A nanobody against ribosome maturation factor RimM

The surface this nanobody covers on Clostridium botulinum RimM lies toward the target's C-terminus, where hydrophobic strand residues sit among polar loops, a short helix and the tail of the chain.

Target sequence: MKEFLAVGEIINTHGIKGEVKVYPLTDDMKRFKKLKEVFIDGEEKKILSCKLQPNNVVLKIEGIDSIEEANKYRKKLLEIKRENSVKLPKGSYFIADLIECRVIDEDGREIGQISDVIKTGSNDVYEVKGKSEVLVPAIKDIVTNIDIENKTVTIKPLEIWQCE

Starting nanobody: QVQLQESGGGLVQPGGSLRLSCAASGSNVRLDLMGWYRQAPGKQRELVAAILYDGRTKYADSVKGRFTISRDNAKNTVYLQMNSLKPEDTAVYYCTAISMSRARRYWGQGTQVTVSS

In silico complex, binder last:
Amino acid sequence: MKEFLAVGEIINTHGIKGEVKVYPLTDDMKRFKKLKEVFIDGEEKKILSCKLQPNNVVLKIEGIDSIEEANKYRKKLLEIKRENSVKLPKGSYFIADLIECRVIDEDGREIGQISDVIKTGSNDVYEVKGKSEVLVPAIKDIVTNIDIENKTVTIKPLEIWQCE
Amino acid sequence: QVQLQESGGGLVQPGGSLRLSCAASGSNVRLDLMGWYRQAPGKQRELVAAILYDGRTKYADSVKGRFTISRDNAKNTVYLQMNSLKPEDTAVYYCTAISMSRARRYWGQGTQVTVSS
Repeated sequence: MKEFLAVGEIINTHGIKGEVKVYPLTDDMKRFKKLKEVFIDGEEKKILSCKLQPNNVVLKIEGIDSIEEANKYRKKLLEIKRENSVKLPKGSYFIADLIECRVIDEDGREIGQISDVIKTGSNDVYEVKGKSEVLVPAIKDIVTNIDIENKTVTIKPLEIWQCE
Repeated sequence: QVQLQESGGGLVQPGGSLRLSCAASGSNVRLDLMGWYRQAPGKQRELVAAILYDGRTKYADSVKGRFTISRDNAKNTVYLQMNSLKPEDTAVYYCTAISMSRARRYWGQGTQVTVSS
């Protein structure tokens, strides 16, 4: 498991006093209001304020005090130590833990690796790349086991849930 | 049973444009994701573009800026506008859809797109 988790990406500046607009990489934007610090390029920085917007989060970060300075942080990831993350509900997973998991079916066929997780507002869709690209609905009827420790995700054979 | 029917394929010169359509019929179930895959001869099938019920989109890197996916939820139809077509875009294009409530993924029969002089 990774020691640090990416929780957001700085996508733009906000205002003239060095605030940054952050795209959340987590399921729950409200967790940003509880964060006291983040890591950027391995350096710990305090969060001075947090404002939630419909599709992003506006943060005031220690040491970033102007538009010019904020622009230097575009595309940088905000990370937290895993030990400081919240516990997820049973059956929920961090995207970072799912990426690069090996996907096999119940017959032992290797399908590929998870390259992306598409959030739908309900169940997710896993993008799996291997011999071909497969979109897998992350539903218990299809995804029968997730083993983050061994980086393995098990699905039902495609012929069971794929229709023409 | 959901059935997907593609249309709009054909022969086009490099630099030209085509618009693919795919209509879903046979059930009044919500299609949480609709999209397009393509497969060229001798190559593996690849995702081209996907669009969620709420309009969010995903594109393969090879088509970003040239292809636009859209959907009409009232008609259960997905569209792929393909501009600035190149010979490497030649493939059979397959419509796909995912229903979370049915735990199913659906495929169309495919439509041929050929880009050549």

All structures and outcomes here come from computation, and no affinity has been measured. Numbering is sequential along each chain rather than by an antibody scheme. Every mutation is in the nanobody, and each variant is compared with the reference, the best design so far.

1. Problem: Met100 in CDR3 lies against target Asn123, Pro137 and Ile139. What does p.Met100Phe do? Solution: It is predicted to strengthen binding and becomes the reference. Phe100 keeps Asn123 and Pro137 and exchanges Ile139 for target Thr120 and Val125. A broad, rigid ring probably covers this largely nonpolar patch better than a flexible chain.

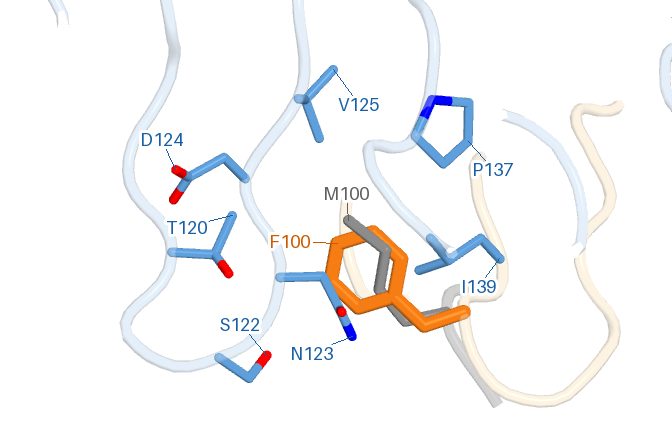
The p.Met100Phe site, with the old side chain gray, the new one orange, and target residues including Thr120, Val125 and Pro137 blue. Here and below, any dashes link polar atoms that lie close in one sampled model; the text counts only contacts that most of the models share.

2. Problem: Arg104 in CDR3 rests on target Trp161 and Cys163. How does p.Arg104Ala fare? Solution: The change is predicted to be neutral, so the reference stands. Alanine only grazes those residues, and binder Arg105 loses target Val134 and Leu135. These contacts apparently contribute little.

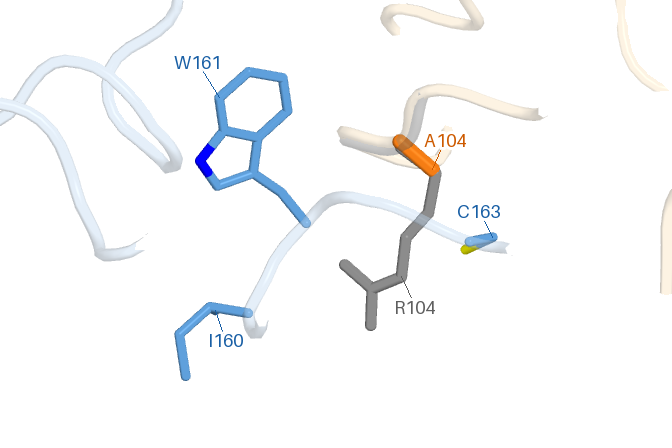
The p.Arg104Ala site beside target Trp161 and Cys163.

3. Problem: Ile98 in CDR3 touches target Val125 and Pro137. What follows from p.Ile98Val, which removes one carbon? Solution: The calculation disfavors it. Valine keeps Pro137 but loses Val125, while binder Arg56 and Phe100 lose contacts with target Thr120. The shorter side chain may leave the hydrophobic center underfilled.

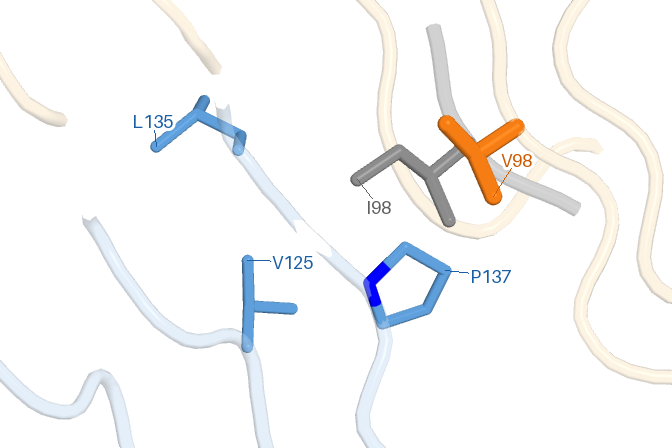
The p.Ile98Val site with target Val125, Leu135 and Pro137.

4. Problem: Phe100 spans target Thr120, Asn123, Val125 and Pro137. What is expected of p.Phe100Gln? Solution: It is predicted to weaken binding greatly. No reliable placement of the binder emerges, so new contacts cannot be read. A polar amide is plausibly a poor substitute for a ring over valine and proline.

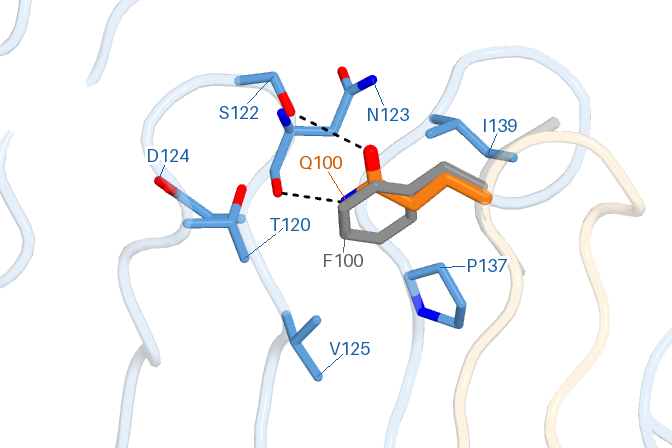
The p.Phe100Gln site among target Thr120, Asn123, Val125 and Pro137.

5. Problem: Ala103 in CDR3 touches target Ile142. Does p.Ala103Ser make a difference? Solution: It is predicted to be harmless, but brings no gain and is not kept. Serine hydrogen-bonds to target Asp141 in place of the Ile142 contact. Such a bond may merely replace one with water.

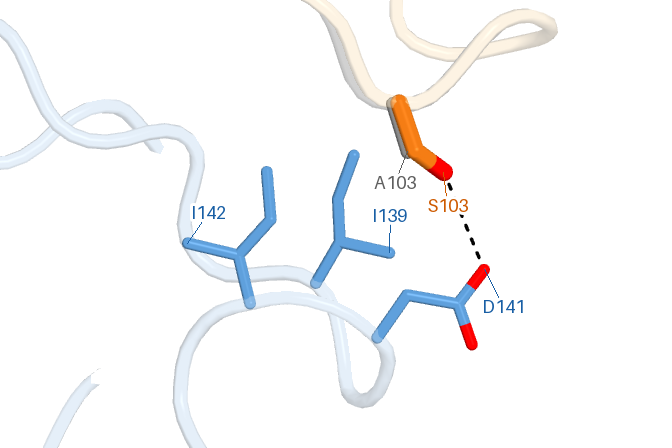
The p.Ala103Ser site near target Asp141 and Ile142, with the old binder laid onto the new pose.

6. Problem: Return to Phe100, on the target patch from Thr120 to Pro137. How does p.Phe100Val compare? Solution: The calculation strongly disfavors it and finds no trustworthy binding arrangement. Valine is hydrophobic but short and branched, which suggests that this position also needs reach.

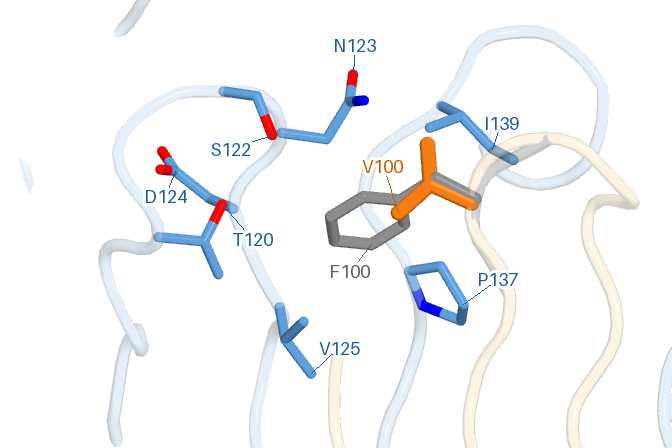
The p.Phe100Val variant laid onto the reference pose, near target Thr120, Val125 and Pro137.

7. Problem: Leu33 in CDR1 sits against target Val125 and Leu135. What happens with p.Leu33Arg? Solution: It is predicted to be highly deleterious, and the modelled complex becomes uncertain. A likely cost is forcing a long, charged side chain against hydrocarbon.

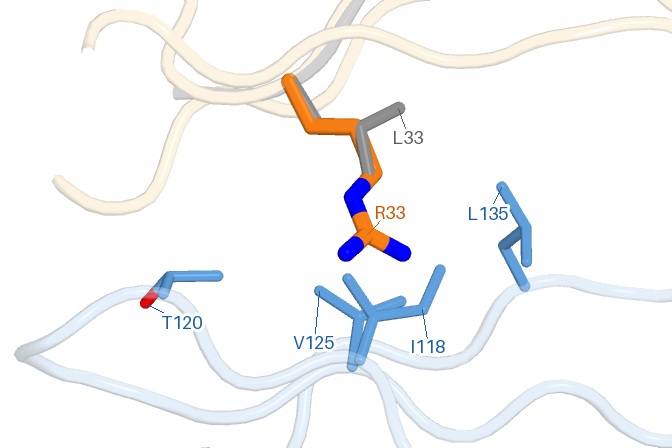
The p.Leu33Arg variant laid onto the reference pose, near target Val125 and Leu135.

8. Problem: The ring of Phe100 contacts target Val125 and Pro137 as well as Thr120 and Asn123. Where does p.Phe100Leu leave the design? Solution: It is predicted to impair binding. Leucine holds Thr120 and Asn123 and reaches target Ile139, but gives up Val125 and Pro137. With methionine, glutamine and valine also trailing phenylalanine, a broad nonpolar face seems to suit this patch.

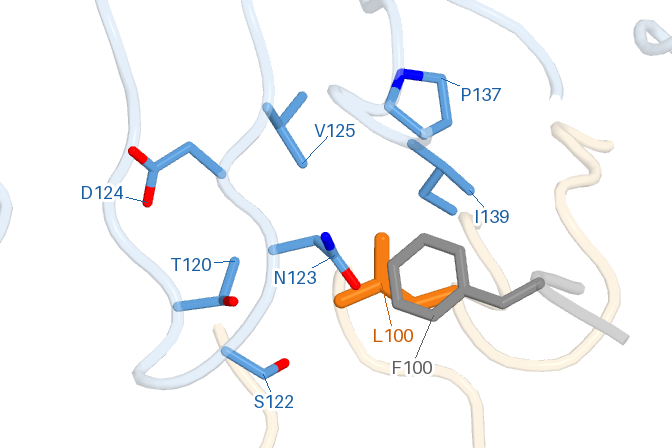
The p.Phe100Leu site with target Thr120, Asn123, Val125, Pro137 and Ile139.

9. Problem: Leu33 meets the aliphatic side chains of target Val125 and Leu135. What does p.Leu33Phe bring? Solution: Binding is predicted to weaken. The ring retains Leu135 but trades Val125 for target Ile118. Shape, as well as hydrophobicity, appears to matter here.

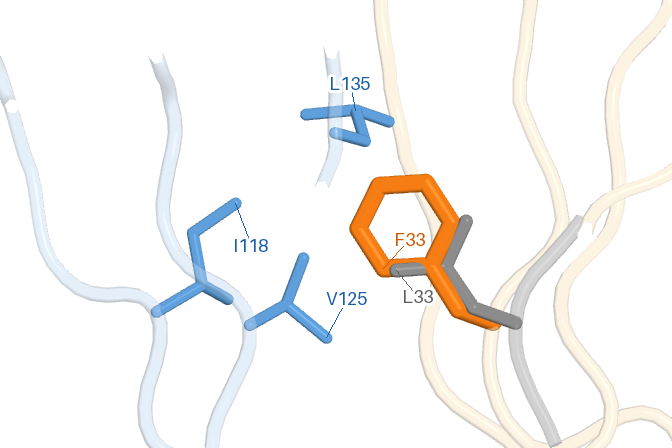
The p.Leu33Phe site with target Ile118, Val125 and Leu135.

10. Problem: Leu33 touches target Val125 and Leu135, while Ile98 touches Val125 and Pro137. How does p.Leu33Lys/p.Ile98Leu perform? Solution: The pair is predicted to be very harmful, leaving the binder's position unresolved. Lysine may bury a charge, as suspected for arginine, but the effects of the two mutations cannot be separated.

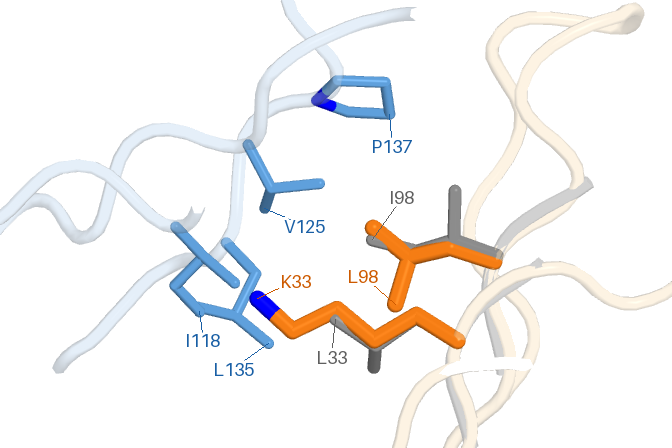
The p.Leu33Lys/p.Ile98Leu variant laid onto the reference pose, near target Val125, Leu135 and Pro137.

11. Problem: Arg105 in CDR3 contacts target Val134, Leu135 and Trp161, hydrogen-bonds to the Leu135 backbone, and pairs its own backbone with Trp161 and Cys163. What results from p.Arg105Gln? Solution: It is predicted to improve binding greatly and becomes the reference. Glutamine preserves the backbone pairing, leaves Val134 and Leu135, and hydrogen-bonds to target Gln162, which loses its bond to binder Trp107. Binder Tyr37 gains a bond to the target Glu133 backbone. A shorter, neutral amide may fit these partly hydrophobic surroundings more easily than a charge.

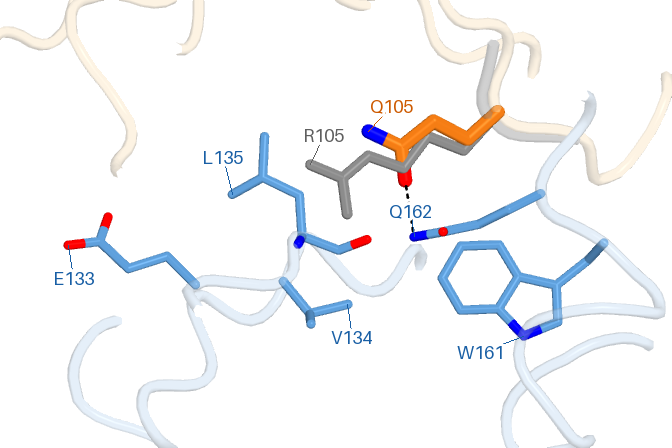
The p.Arg105Gln site with target Val134, Leu135, Trp161 and Gln162.

12. Problem: Asn28 in CDR1 has no persistent contact with the target. What is the effect of p.Asn28Asp? Solution: The prediction is neutral, and the reference stays. Aspartate also makes no lasting contact, so its charge is probably too distant to matter.

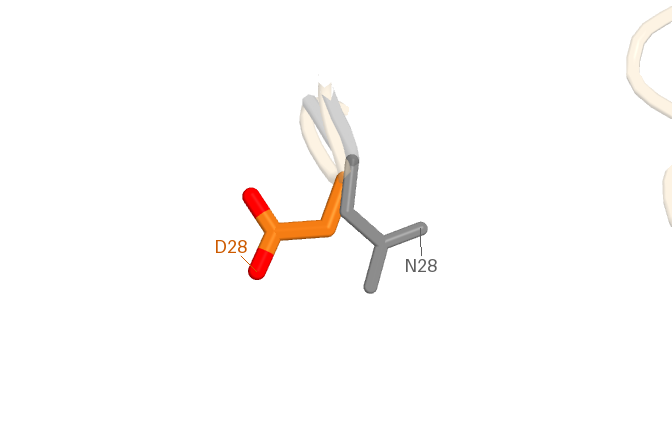
The p.Asn28Asp site, with no target residue close enough to draw.

13. Problem: Leu33 lies on target Val125 and Leu135, and Ala103 on target Ile142. What comes of p.Leu33Val/p.Ala103Glu? Solution: The combination is disfavored by the calculation. Val33 only brushes Val125, while Glu103 meets target Ile139 and brings its negative charge close to target Asp141. Lost packing, repulsion or both could be responsible.

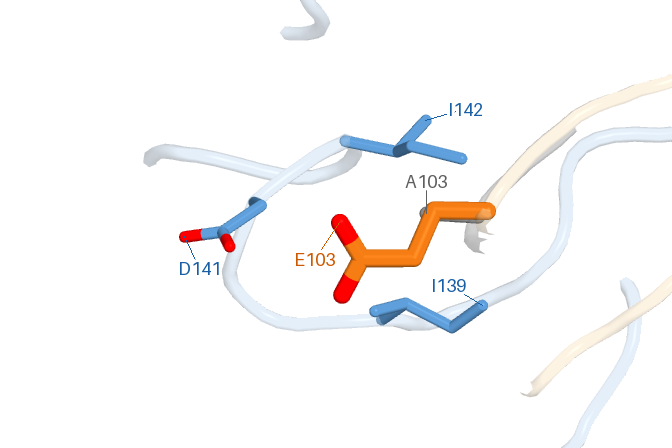
The p.Ala103Glu site with target Ile139, Asp141 and Ile142.

14. Problem: Arg56 in CDR2 hydrogen-bonds to the backbone of target Lys119 and Thr120, and Arg104 rests on target Trp161 and Cys163. How does p.Arg56Thr/p.Arg104Ala compare? Solution: It is predicted to be neutral and is not carried forward. Thr56 makes no sustained contact, and Ala104 only skims the target. Neither arginine seems essential, though opposing effects could cancel.

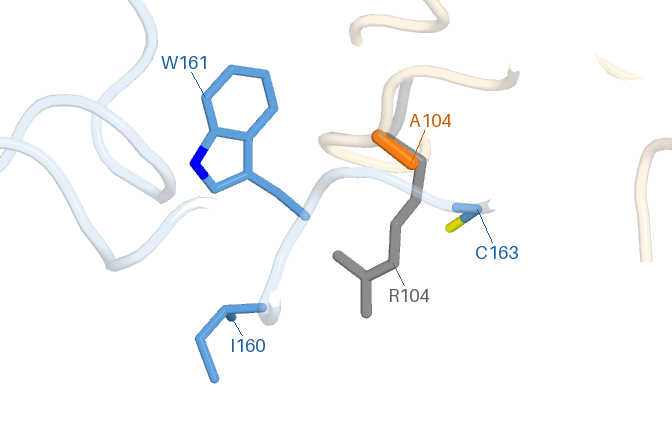
The p.Arg104Ala site with target Ile160, Trp161 and Cys163.

15. Problem: Ile98 now contacts target Leu135 and Pro137, while Arg104 still lies on target Trp161 and Cys163. What does p.Ile98Tyr/p.Arg104Thr do? Solution: It is predicted to impair binding severely. Tyr98 keeps both partners and adds a hydrogen bond to the Leu135 backbone, while Thr104 makes only faint contact. The contacts do not explain so large a drop. Since position 104 tolerates alanine, crowding by tyrosine is a reasonable suspicion, but it is not tested alone.

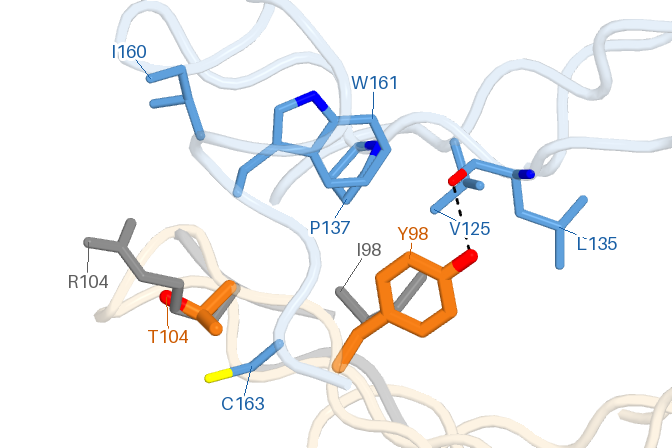
The p.Ile98Tyr/p.Arg104Thr sites with target Leu135, Pro137, Trp161 and Cys163.

16. Problem: Tyr106 in CDR3 leans on target Cys163. What is the verdict on p.Tyr106Ala? Solution: The mutation is predicted to be deleterious. Alanine hardly reaches Cys163. The ring may cover the target's tail or steady the neighboring backbone pairing.

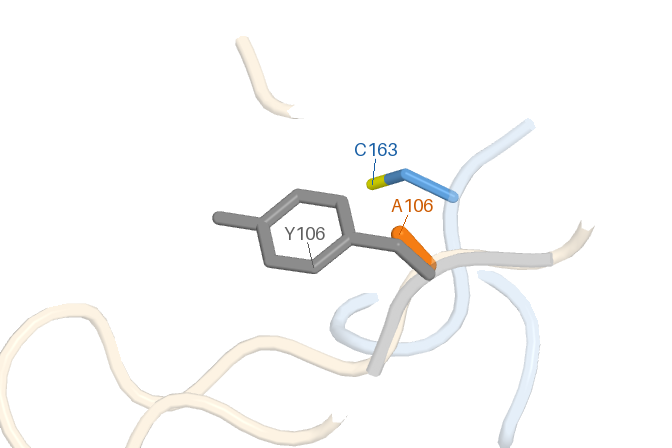
The p.Tyr106Ala site beside target Cys163.

17. Problem: Leu52 in CDR2 touches target Ile118 and Thr120, and Arg104 touches target Trp161 and Cys163. How does p.Leu52Ala/p.Arg104Ala fare? Solution: The pair is predicted to be beneficial and becomes the reference. Ala52 keeps only Thr120, and Ala104 makes glancing contacts. Binder Arg56 now lies against target Lys119 and loses its bonds to the target backbone, while binder Leu33 loses target Leu135. Mostly reduced contact does not explain the gain. Ala104 was neutral earlier, hinting that less bulk at 52 helps, but p.Leu52Ala is never tested alone.

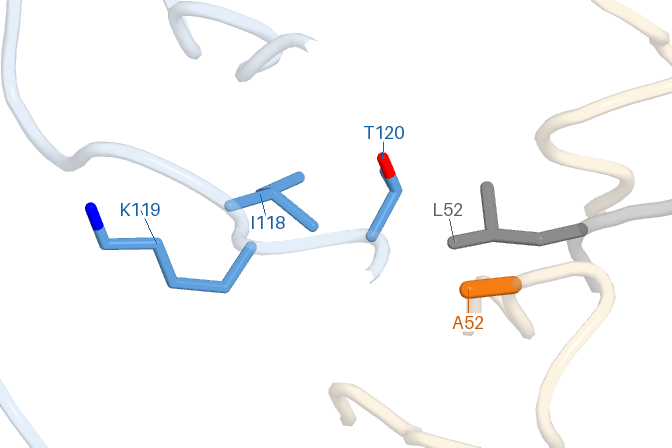
The p.Leu52Ala site with target Ile118, Lys119 and Thr120.

18. Problem: Ala52 contacts target Thr120. What changes with p.Ala52Thr? Solution: The calculation shows no clear preference, so alanine stays. Threonine also touches Thr120, binder Leu33 reaches target Ile118, and binder Arg56 regains its bond to the target Lys119 backbone. Either small residue seems to fit.

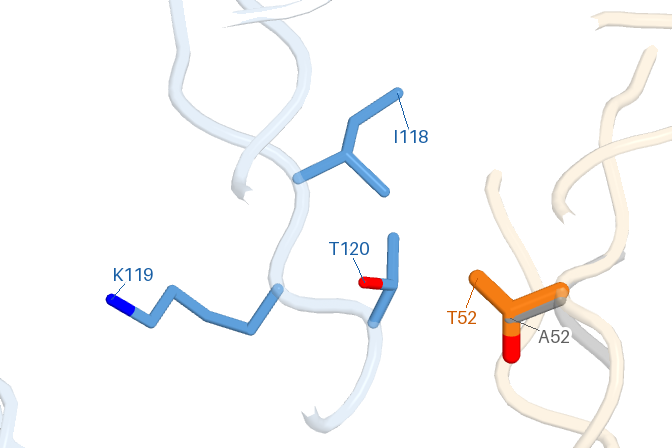
The p.Ala52Thr site with target Ile118, Lys119 and Thr120.

The best design overall is variant 17, which carries p.Leu52Ala/p.Met100Phe/p.Arg104Ala/p.Arg105Gln. It is predicted to bind far better than the starting nanobody, with a confidently modelled interface.

Final nanobody: QVQLQESGGGLVQPGGSLRLSCAASGSNVRLDLMGWYRQAPGKQRELVAAIAYDGRTKYADSVKGRFTISRDNAKNTVYLQMNSLKPEDTAVYYCTAISFSRAAQYWGQGTQVTVSS

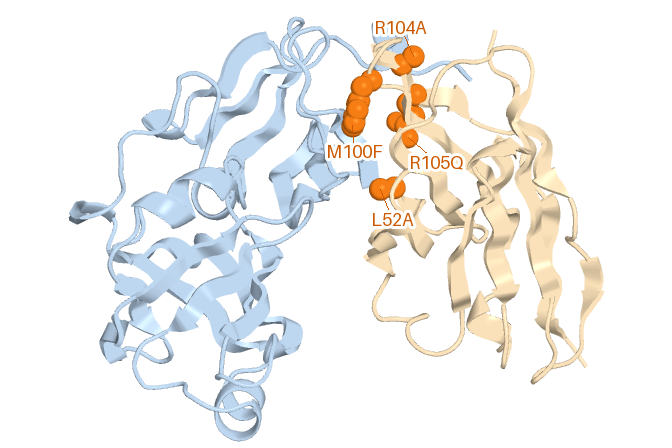
The whole final complex, with the target pale blue, the binder pale orange and the side chains that differ from the start as orange spheres.

What, then, does this target want? The predictions favor well-fitted hydrophobic side chains over target Val125, Leu135 and Pro137: leucine at binder position 33, isoleucine at 98 and the broad ring of phenylalanine at 100. At the target's tail they favor neutral glutamine at binder 105, bonded to target Gln162, and tyrosine at 106, against target Cys163. Binder positions 105 and 107 pair with the target backbone there.

Other contacts persist from start to finish but are untested: binder Tyr37, Gln44 and Leu47 meet the target stretch from Lys131 to Leu135, and binder Lys58 forms salt bridges with target Asp116 and Glu127. Small residues suit binder positions 52, 103 and 104, while 28 and probably 56 allow some freedom.

The predictions argue against a positive charge or a phenyl ring at 33, a shorter side chain at 98, polar or smaller residues at 100, and removal of the ring at 106. Tyrosine at 98 and glutamate at 103 also deserve caution, although each appears only alongside another mutation.